The target was UPF0250 protein E2O56_02265 from Pseudomonadota, possibly one domain of it: MSKQESVFEFPCEFPIKVVGKAAPSFQTTIMDIVRRHVPDLTEDSVRSTGSKKGKFVSLTITIVATGREQLDSIYRDLSSCDSVLMAL

The starting binder was a nanobody, numbered sequentially here: QVQLVESGGGLVQAGGSLRLSCAASERIDDFVFIGWFRQAPGKEREFVAAIIIDFDSTDYADSVKGRFTISRDNNKNTISLQMNSLKPEDTAVYYCAAVIEDRRHRPDGLGFHWGQGTQVTVSS

Modelled complex:
Amino acid sequence: MSKQESVFEFPCEFPIKVVGKAAPSFQTTIMDIVRRHVPDLTEDSVRSTGSKKGKFVSLTITIVATGREQLDSIYRDLSSCDSVLMAL
Amino acid sequence: QVQLVESGGGLVQAGGSLRLSCAASERIDDFVFIGWFRQAPGKEREFVAAIIIDFDSTDYADSVKGRFTISRDNNKNTISLQMNSLKPEDTAVYYCAAVIEDRRHRPDGLGFHWGQGTQVTVSS
């Protein structure tokens, strides 16, 4: 299960952290997944950090979450993505 | 096959401290992620703290920042969670969890490799 807590009050600012293998398409792929559930998601919402050895990329995508079902759907789609090693 | 074994749980009064340990069957440097989750009765499992190895960074849930500290000992293949200023709300089973890159050892569907858990009970 993700970082969800049973006492979240929506709407709330929610940082989604996703780690995957470094690839040119990684950020675009992840942003497309999240945008399915957050249609107004912009590139300003994402921060990207490469690992020290260059093998991995970490994305932090900050959204305004509107409900538990929205978050569950996002994490389900991320967990189904082969490029994703983990989502928190 | 990744194996994770937690220890250090117990009963402690509010305001007290505990130190949890997790022994790993792999070198700590071979993980992408290694850390701690917890699950209180009737609640979903929640993130507590982690080391993200190649980023040389740590991450904490907001509810534990300033009170909990994660660390690693590469020589012993362990991570630890120092838990200070414990509250009754911290009562849970604490699980060590990890992600490894090797596809032969990837968990089902991006799931974590999990330990069996150690009980922490904080009494008022």

The target site spanned strand residues, including Lys17, Val19, Lys21, Phe56 and Leu85 to Leu88, the loop from Ser51 to Lys55, and helical Arg68, Tyr75 and Ser79. All structures and outcomes were model predictions, and experiments might disagree. Each round was compared with the reference, the best design so far. Initially this was the starting nanobody, which could not be reliably placed on the target.

## Round 1: position 59

With p.Asp59Asn in CDR2, binding would probably have been about unchanged. The replacement removed a negative charge while keeping a similar shape, but neither version had a dependable pose.

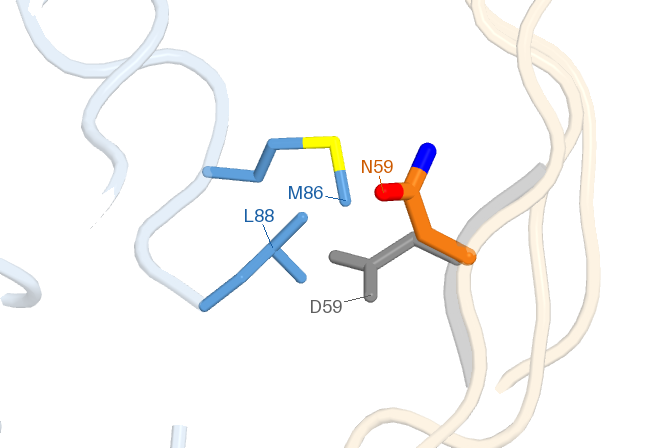
p.Asp59Asn near target Met86 and Leu88, old binder overlaid on the new pose, with the old side chain gray, the new orange and target residues blue. Throughout, dashed lines are the polar contacts of just the one model drawn; the description keeps to bonds found in a majority of the models.

## Round 2: position 55

In CDR2, p.Phe55Met was expected to lower affinity. A flexible hydrophobic chain replaced a rigid ring, although the placement was too uncertain to identify lost contacts.

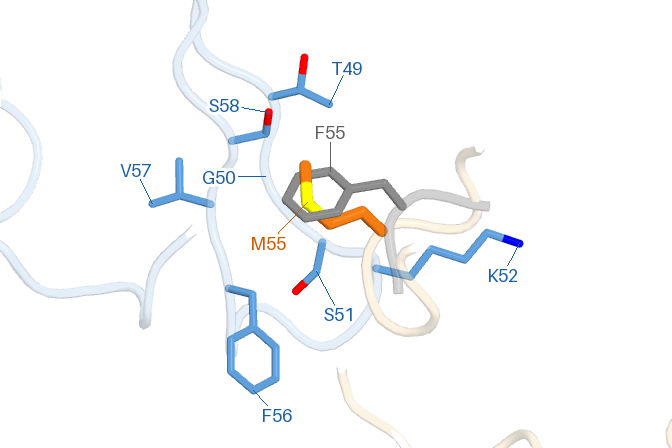
p.Phe55Met with target Thr49 to Lys52 and Phe56 to Ser58.

## Round 3: positions 33, 56 and 110

The binder with p.Phe33Asn, p.Asp56Thr and p.Leu110Phe was a weaker predicted hit than the reference. With one change in each CDR and no trustworthy pose, none could be singled out.

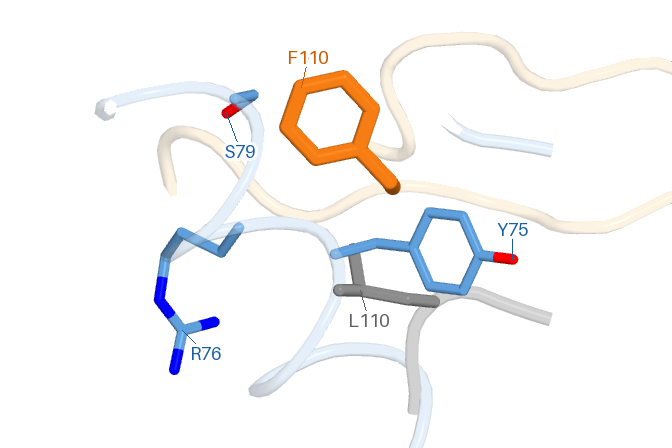
p.Leu110Phe with target Tyr75, Arg76 and Ser79, old binder overlaid on the new pose.

## Round 4: position 55

According to the prediction, p.Phe55His bound worse than the reference. Histidine kept a ring in CDR2, though a smaller, more polar one, and the pose remained unresolved.

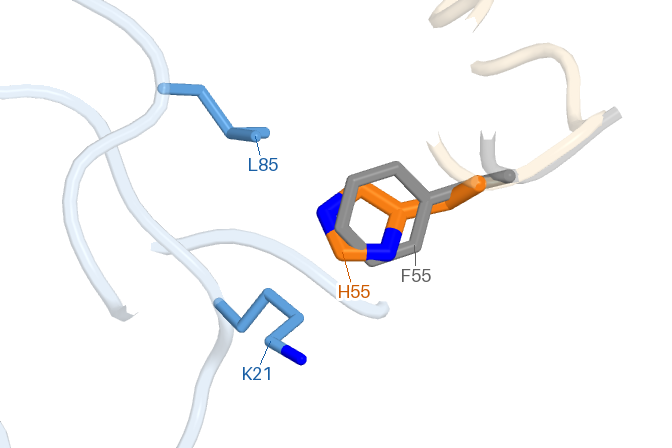
p.Phe55His with target Lys21 and Leu85, old binder overlaid on the new pose.

## Round 5: position 101

After p.Glu101Met in CDR3, the modelled interface was plausibly less stable. A negative charge was lost, but no reliable contacts explained the result.

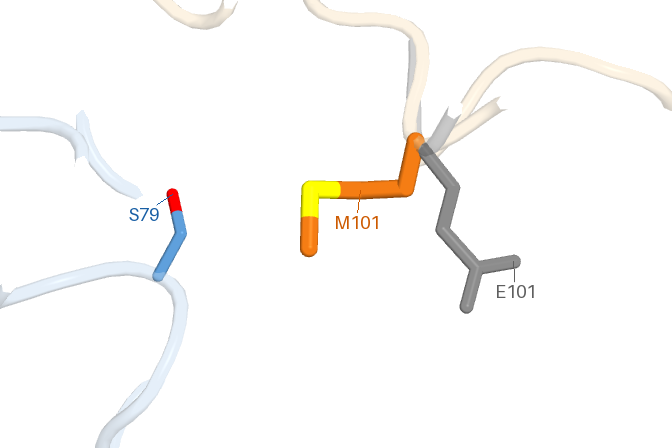
p.Glu101Met with target Ser79, old binder overlaid on the new pose.

## Round 6: position 101

With p.Glu101Val, binding would probably have been compromised. Both a long and a short hydrophobic side chain had now fared worse than glutamate, hinting that its charge mattered, though again without a settled pose.

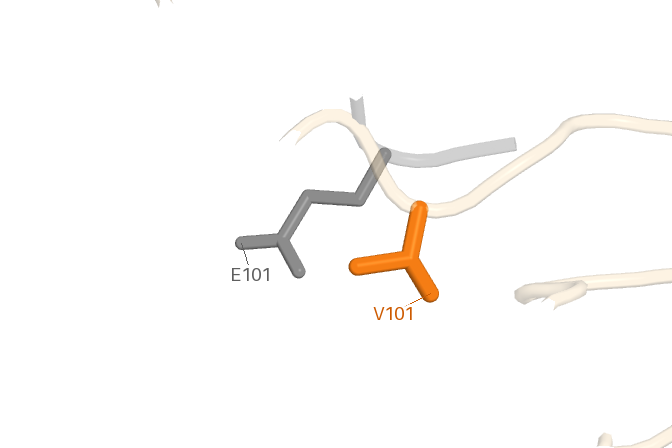
p.Glu101Val, old binder overlaid on the new pose, with no target residue close enough to draw.

## Round 7: position 55

The replacement p.Phe55Tyr was expected to reduce affinity. It added only a hydroxyl to the ring, and the uncertain placement could not show why that mattered.

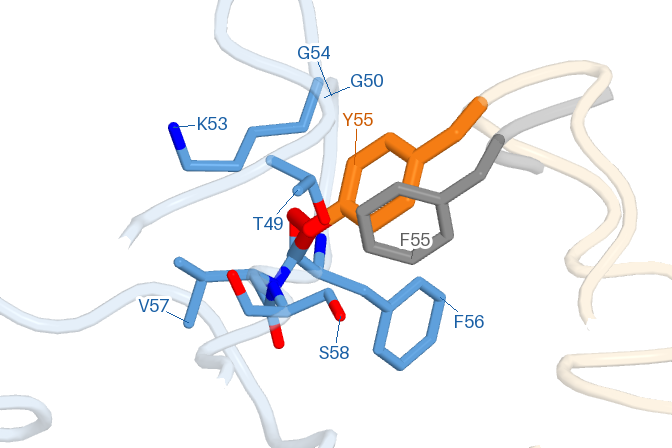
p.Phe55Tyr with target residues including Thr49, Gly50, Phe56 and Ser58.

## Round 8: position 32

The binder with p.Val32Met came out as a weaker predicted hit. This lengthened a hydrophobic side chain in CDR1, with no dependable contacts before or after.

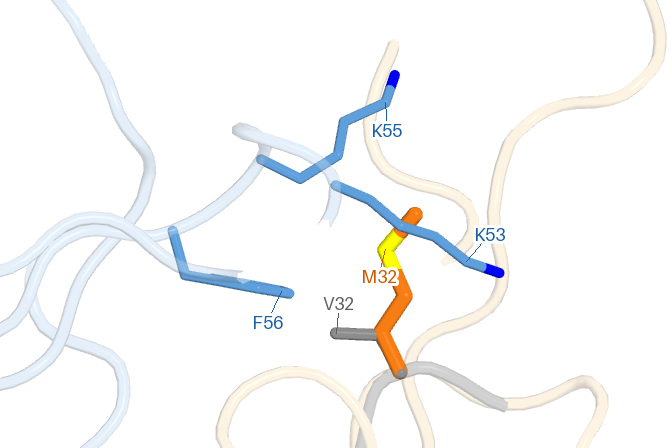
p.Val32Met with target Lys53, Lys55 and Phe56, old binder overlaid on the new pose.

## Round 9: position 55

The p.Phe55Lys variant was predicted to bind worse than the reference. Its pose was also unreliable. Still, methionine, histidine, tyrosine and lysine had all fallen short, suggesting that this position favored a wholly nonpolar ring.

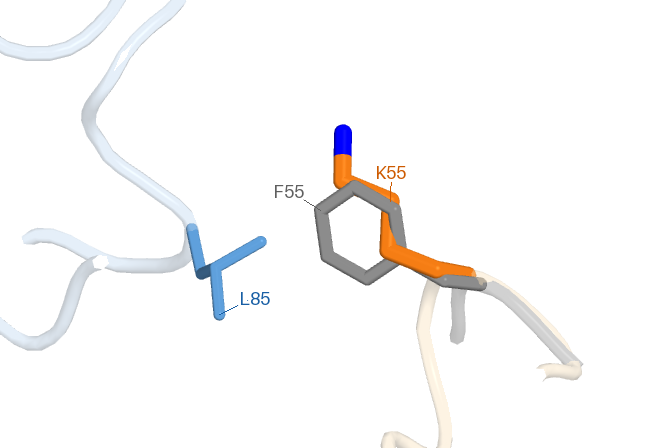
p.Phe55Lys with target Leu85, old binder overlaid on the new pose.

## Round 10: position 52

After p.Ile52Leu in CDR2, the modelled interface was plausibly far more stable, and this design became the reference. A credible pose emerged, yet binder Leu52 only grazed target Val19, too little to explain so large a gain. Moving the side chain's branch away from the backbone may have helped the loop settle.

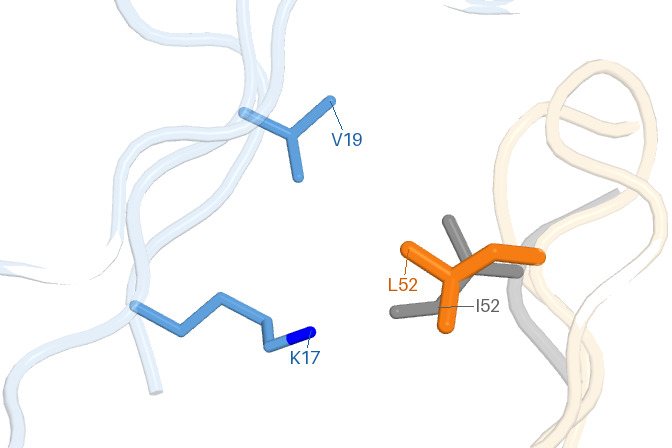
p.Ile52Leu with target Lys17 and Val19.

## Round 11: positions 54, 101 and 110

With p.Asp54Ile, p.Glu101Gln and p.Leu110Ile together, binding would probably have been severely compromised. The pose became unreliable again.

In the reference, binder Asp54 in CDR2 had hydrogen-bonded to target Ser51 and the backbones of Lys52 and Lys53, while resting against Phe56. Binder Glu101 had formed salt bridges with target Lys21 and Lys55. Binder Leu110 in CDR3 had merely brushed target Ser79 and Val84 to Met86.

An isoleucine side chain cannot hydrogen-bond, and glutamine cannot form salt bridges. Removing two acids from a lysine-rich patch was a plausible cause, but the three effects could not be separated.

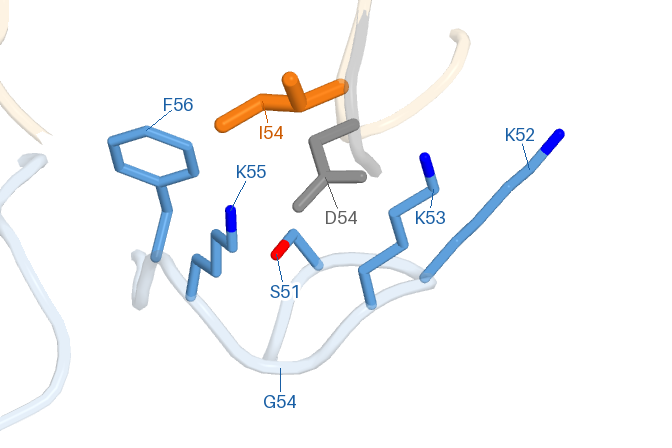
p.Asp54Ile with target Ser51 to Phe56.

## Round 12: positions 31, 56 and 103

Together, p.Phe31Leu, p.Asp56Ile and p.Arg103Lys were expected to raise affinity, and all three were carried forward. Binder position 31 in CDR1 made no consistent target contact either way. In CDR2, binder Ile56 lay against target Lys52 as aspartate had, presumably using the hydrocarbon stretch of that lysine.

In CDR3, binder Lys103 kept arginine's hydrogen bonds to the backbone of target Cys81 and Val84, but leaned on Leu85 instead of Asp82. Elsewhere, binder Phe112 gained contact with target Met86, while binder Val32 lost target Leu85. No single replacement could take the credit.

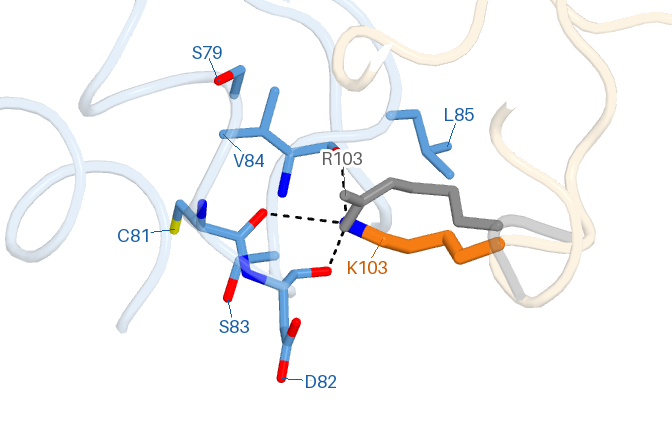
p.Arg103Lys with target Ser79 and Cys81 to Leu85.

## Round 13: position 52

The binder with p.Leu52Tyr was a stronger predicted hit and became the reference. Where leucine had just reached target Val19, tyrosine packed against Lys17, Val19 and Met86. Its broad ring probably covered these strand residues more fully.

Binder Leu110 also gained packing against target Tyr75 and a backbone-to-backbone hydrogen bond with Ala87. The design improved despite losing a salt bridge between binder Asp59 and target Lys17.

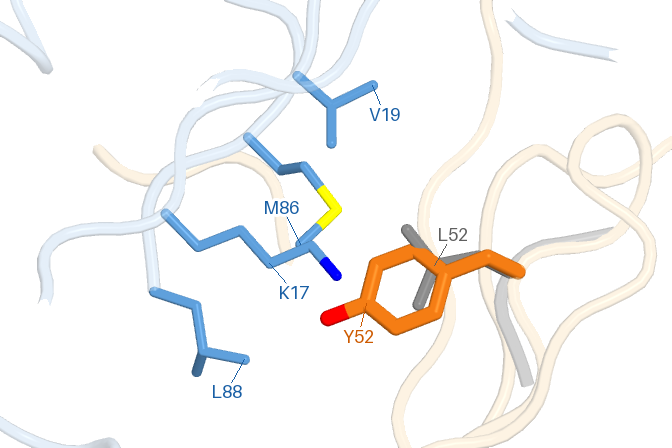
p.Leu52Tyr with target Lys17, Val19, Met86 and Leu88.

## Round 14: position 99

According to the prediction, p.Val99Asn in CDR3 bound far worse than the reference. Valine had nestled against target Leu85 and Met86. Asparagine kept the Met86 contact but exchanged Leu85 packing for a hydrogen bond to its backbone. Binder Glu46 and Lys103 also picked up contacts with target Glu5 and Asp82, respectively.

These additions did not compensate. A polar amide probably paid a price for leaving water to sit among hydrophobic side chains.

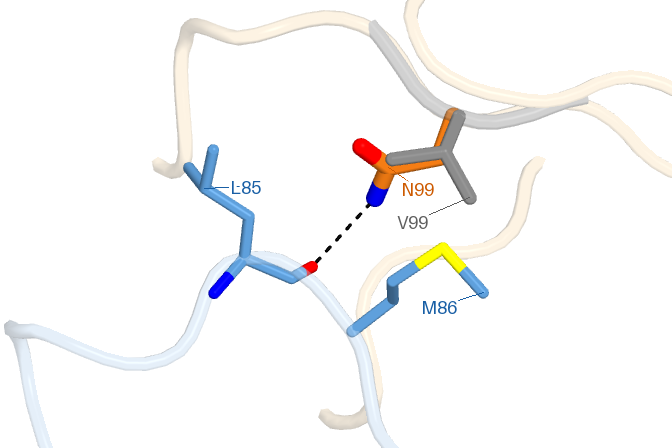
p.Val99Asn with target Leu85 and Met86.

## Round 15: position 33

After p.Phe33Met in CDR1, the modelled interface was plausibly as stable as before, and the reference was kept. Both side chains lay against target Met86, suggesting that this contact did not require an aromatic ring.

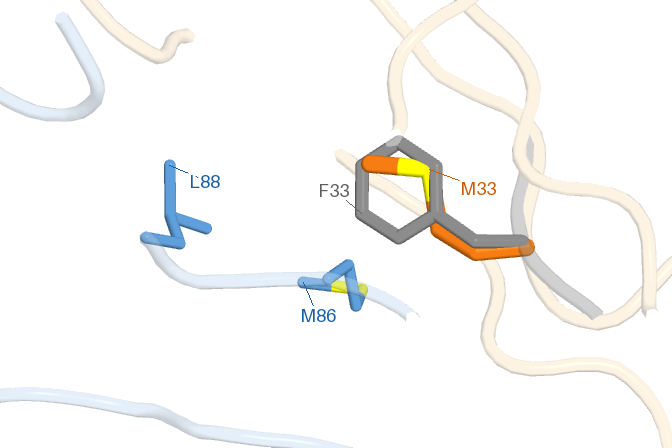
p.Phe33Met with target Met86 and Leu88.

## Round 16: position 106

With p.Arg106Lys in CDR3, binding would probably have stayed about the same, so the reference stood. Arginine had only skimmed target Leu85, whereas lysine hydrogen-bonded to the backbone of target Ser79, Cys81 and Val84. The new bonds may simply have replaced ones to water.

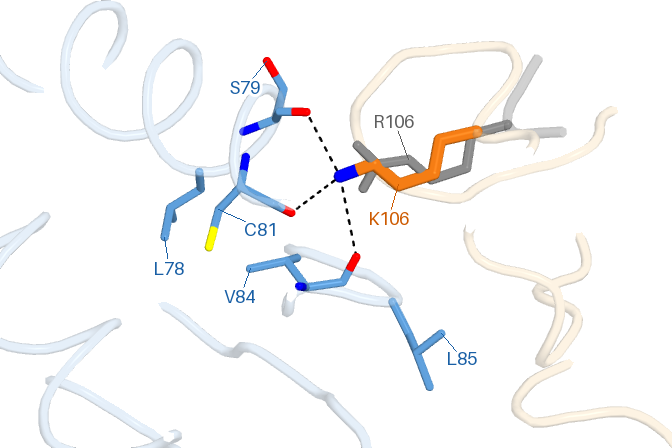
p.Arg106Lys with target Leu78, Ser79, Cys81, Val84 and Leu85.

## The resulting design

The best design came from round 13 and carried p.Phe31Leu, p.Ile52Tyr, p.Asp56Ile and p.Arg103Lys. It had a confidently modelled interface and was predicted to bind far better than the starting nanobody.

Its sequence was: QVQLVESGGGLVQAGGSLRLSCAASERIDDLVFIGWFRQAPGKEREFVAAIYIDFISTDYADSVKGRFTISRDNNKNTISLQMNSLKPEDTAVYYCAAVIEDKRHRPDGLGFHWGQGTQVTVSS

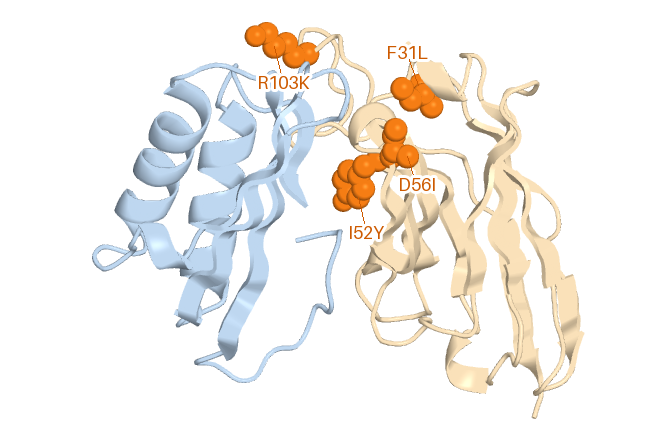
The final complex, target pale blue and binder pale orange, with side chains that differ from the start as orange spheres.

## What the target wanted

The predictions favored hydrophobic cover for the target's strands. Binder Tyr52 spanned target Lys17, Val19 and Met86, while binder Phe55 lay across target Val19, Thr49 to Ser51 and Phe56 to Ser58. Binder Val99, Phe33 and Phe112 gathered around target Met86, with methionine an acceptable alternative at binder position 33. Binder Leu110 met target Tyr75 and Ala87, and framework Phe37 and Phe47 covered target Leu88.

Around this core, the models favored matched polar groups: binder Asp54 at the target's Ser51 loop, and binder Glu101 paired with target Lys21 and Lys55. Binder Glu44 paired with target Arg68, and binder Lys103 bonded to the backbone of target Asp82, though neither was tested alone.

The predictions argued against a polar amide at binder position 99 and against removing both acids at 54 and 101, although that test included a third replacement. More tentatively, because those poses were uncertain, they discouraged replacing binder Phe55 or lengthening Val32. Extra hydrogen bonds alone did not guarantee better predicted binding.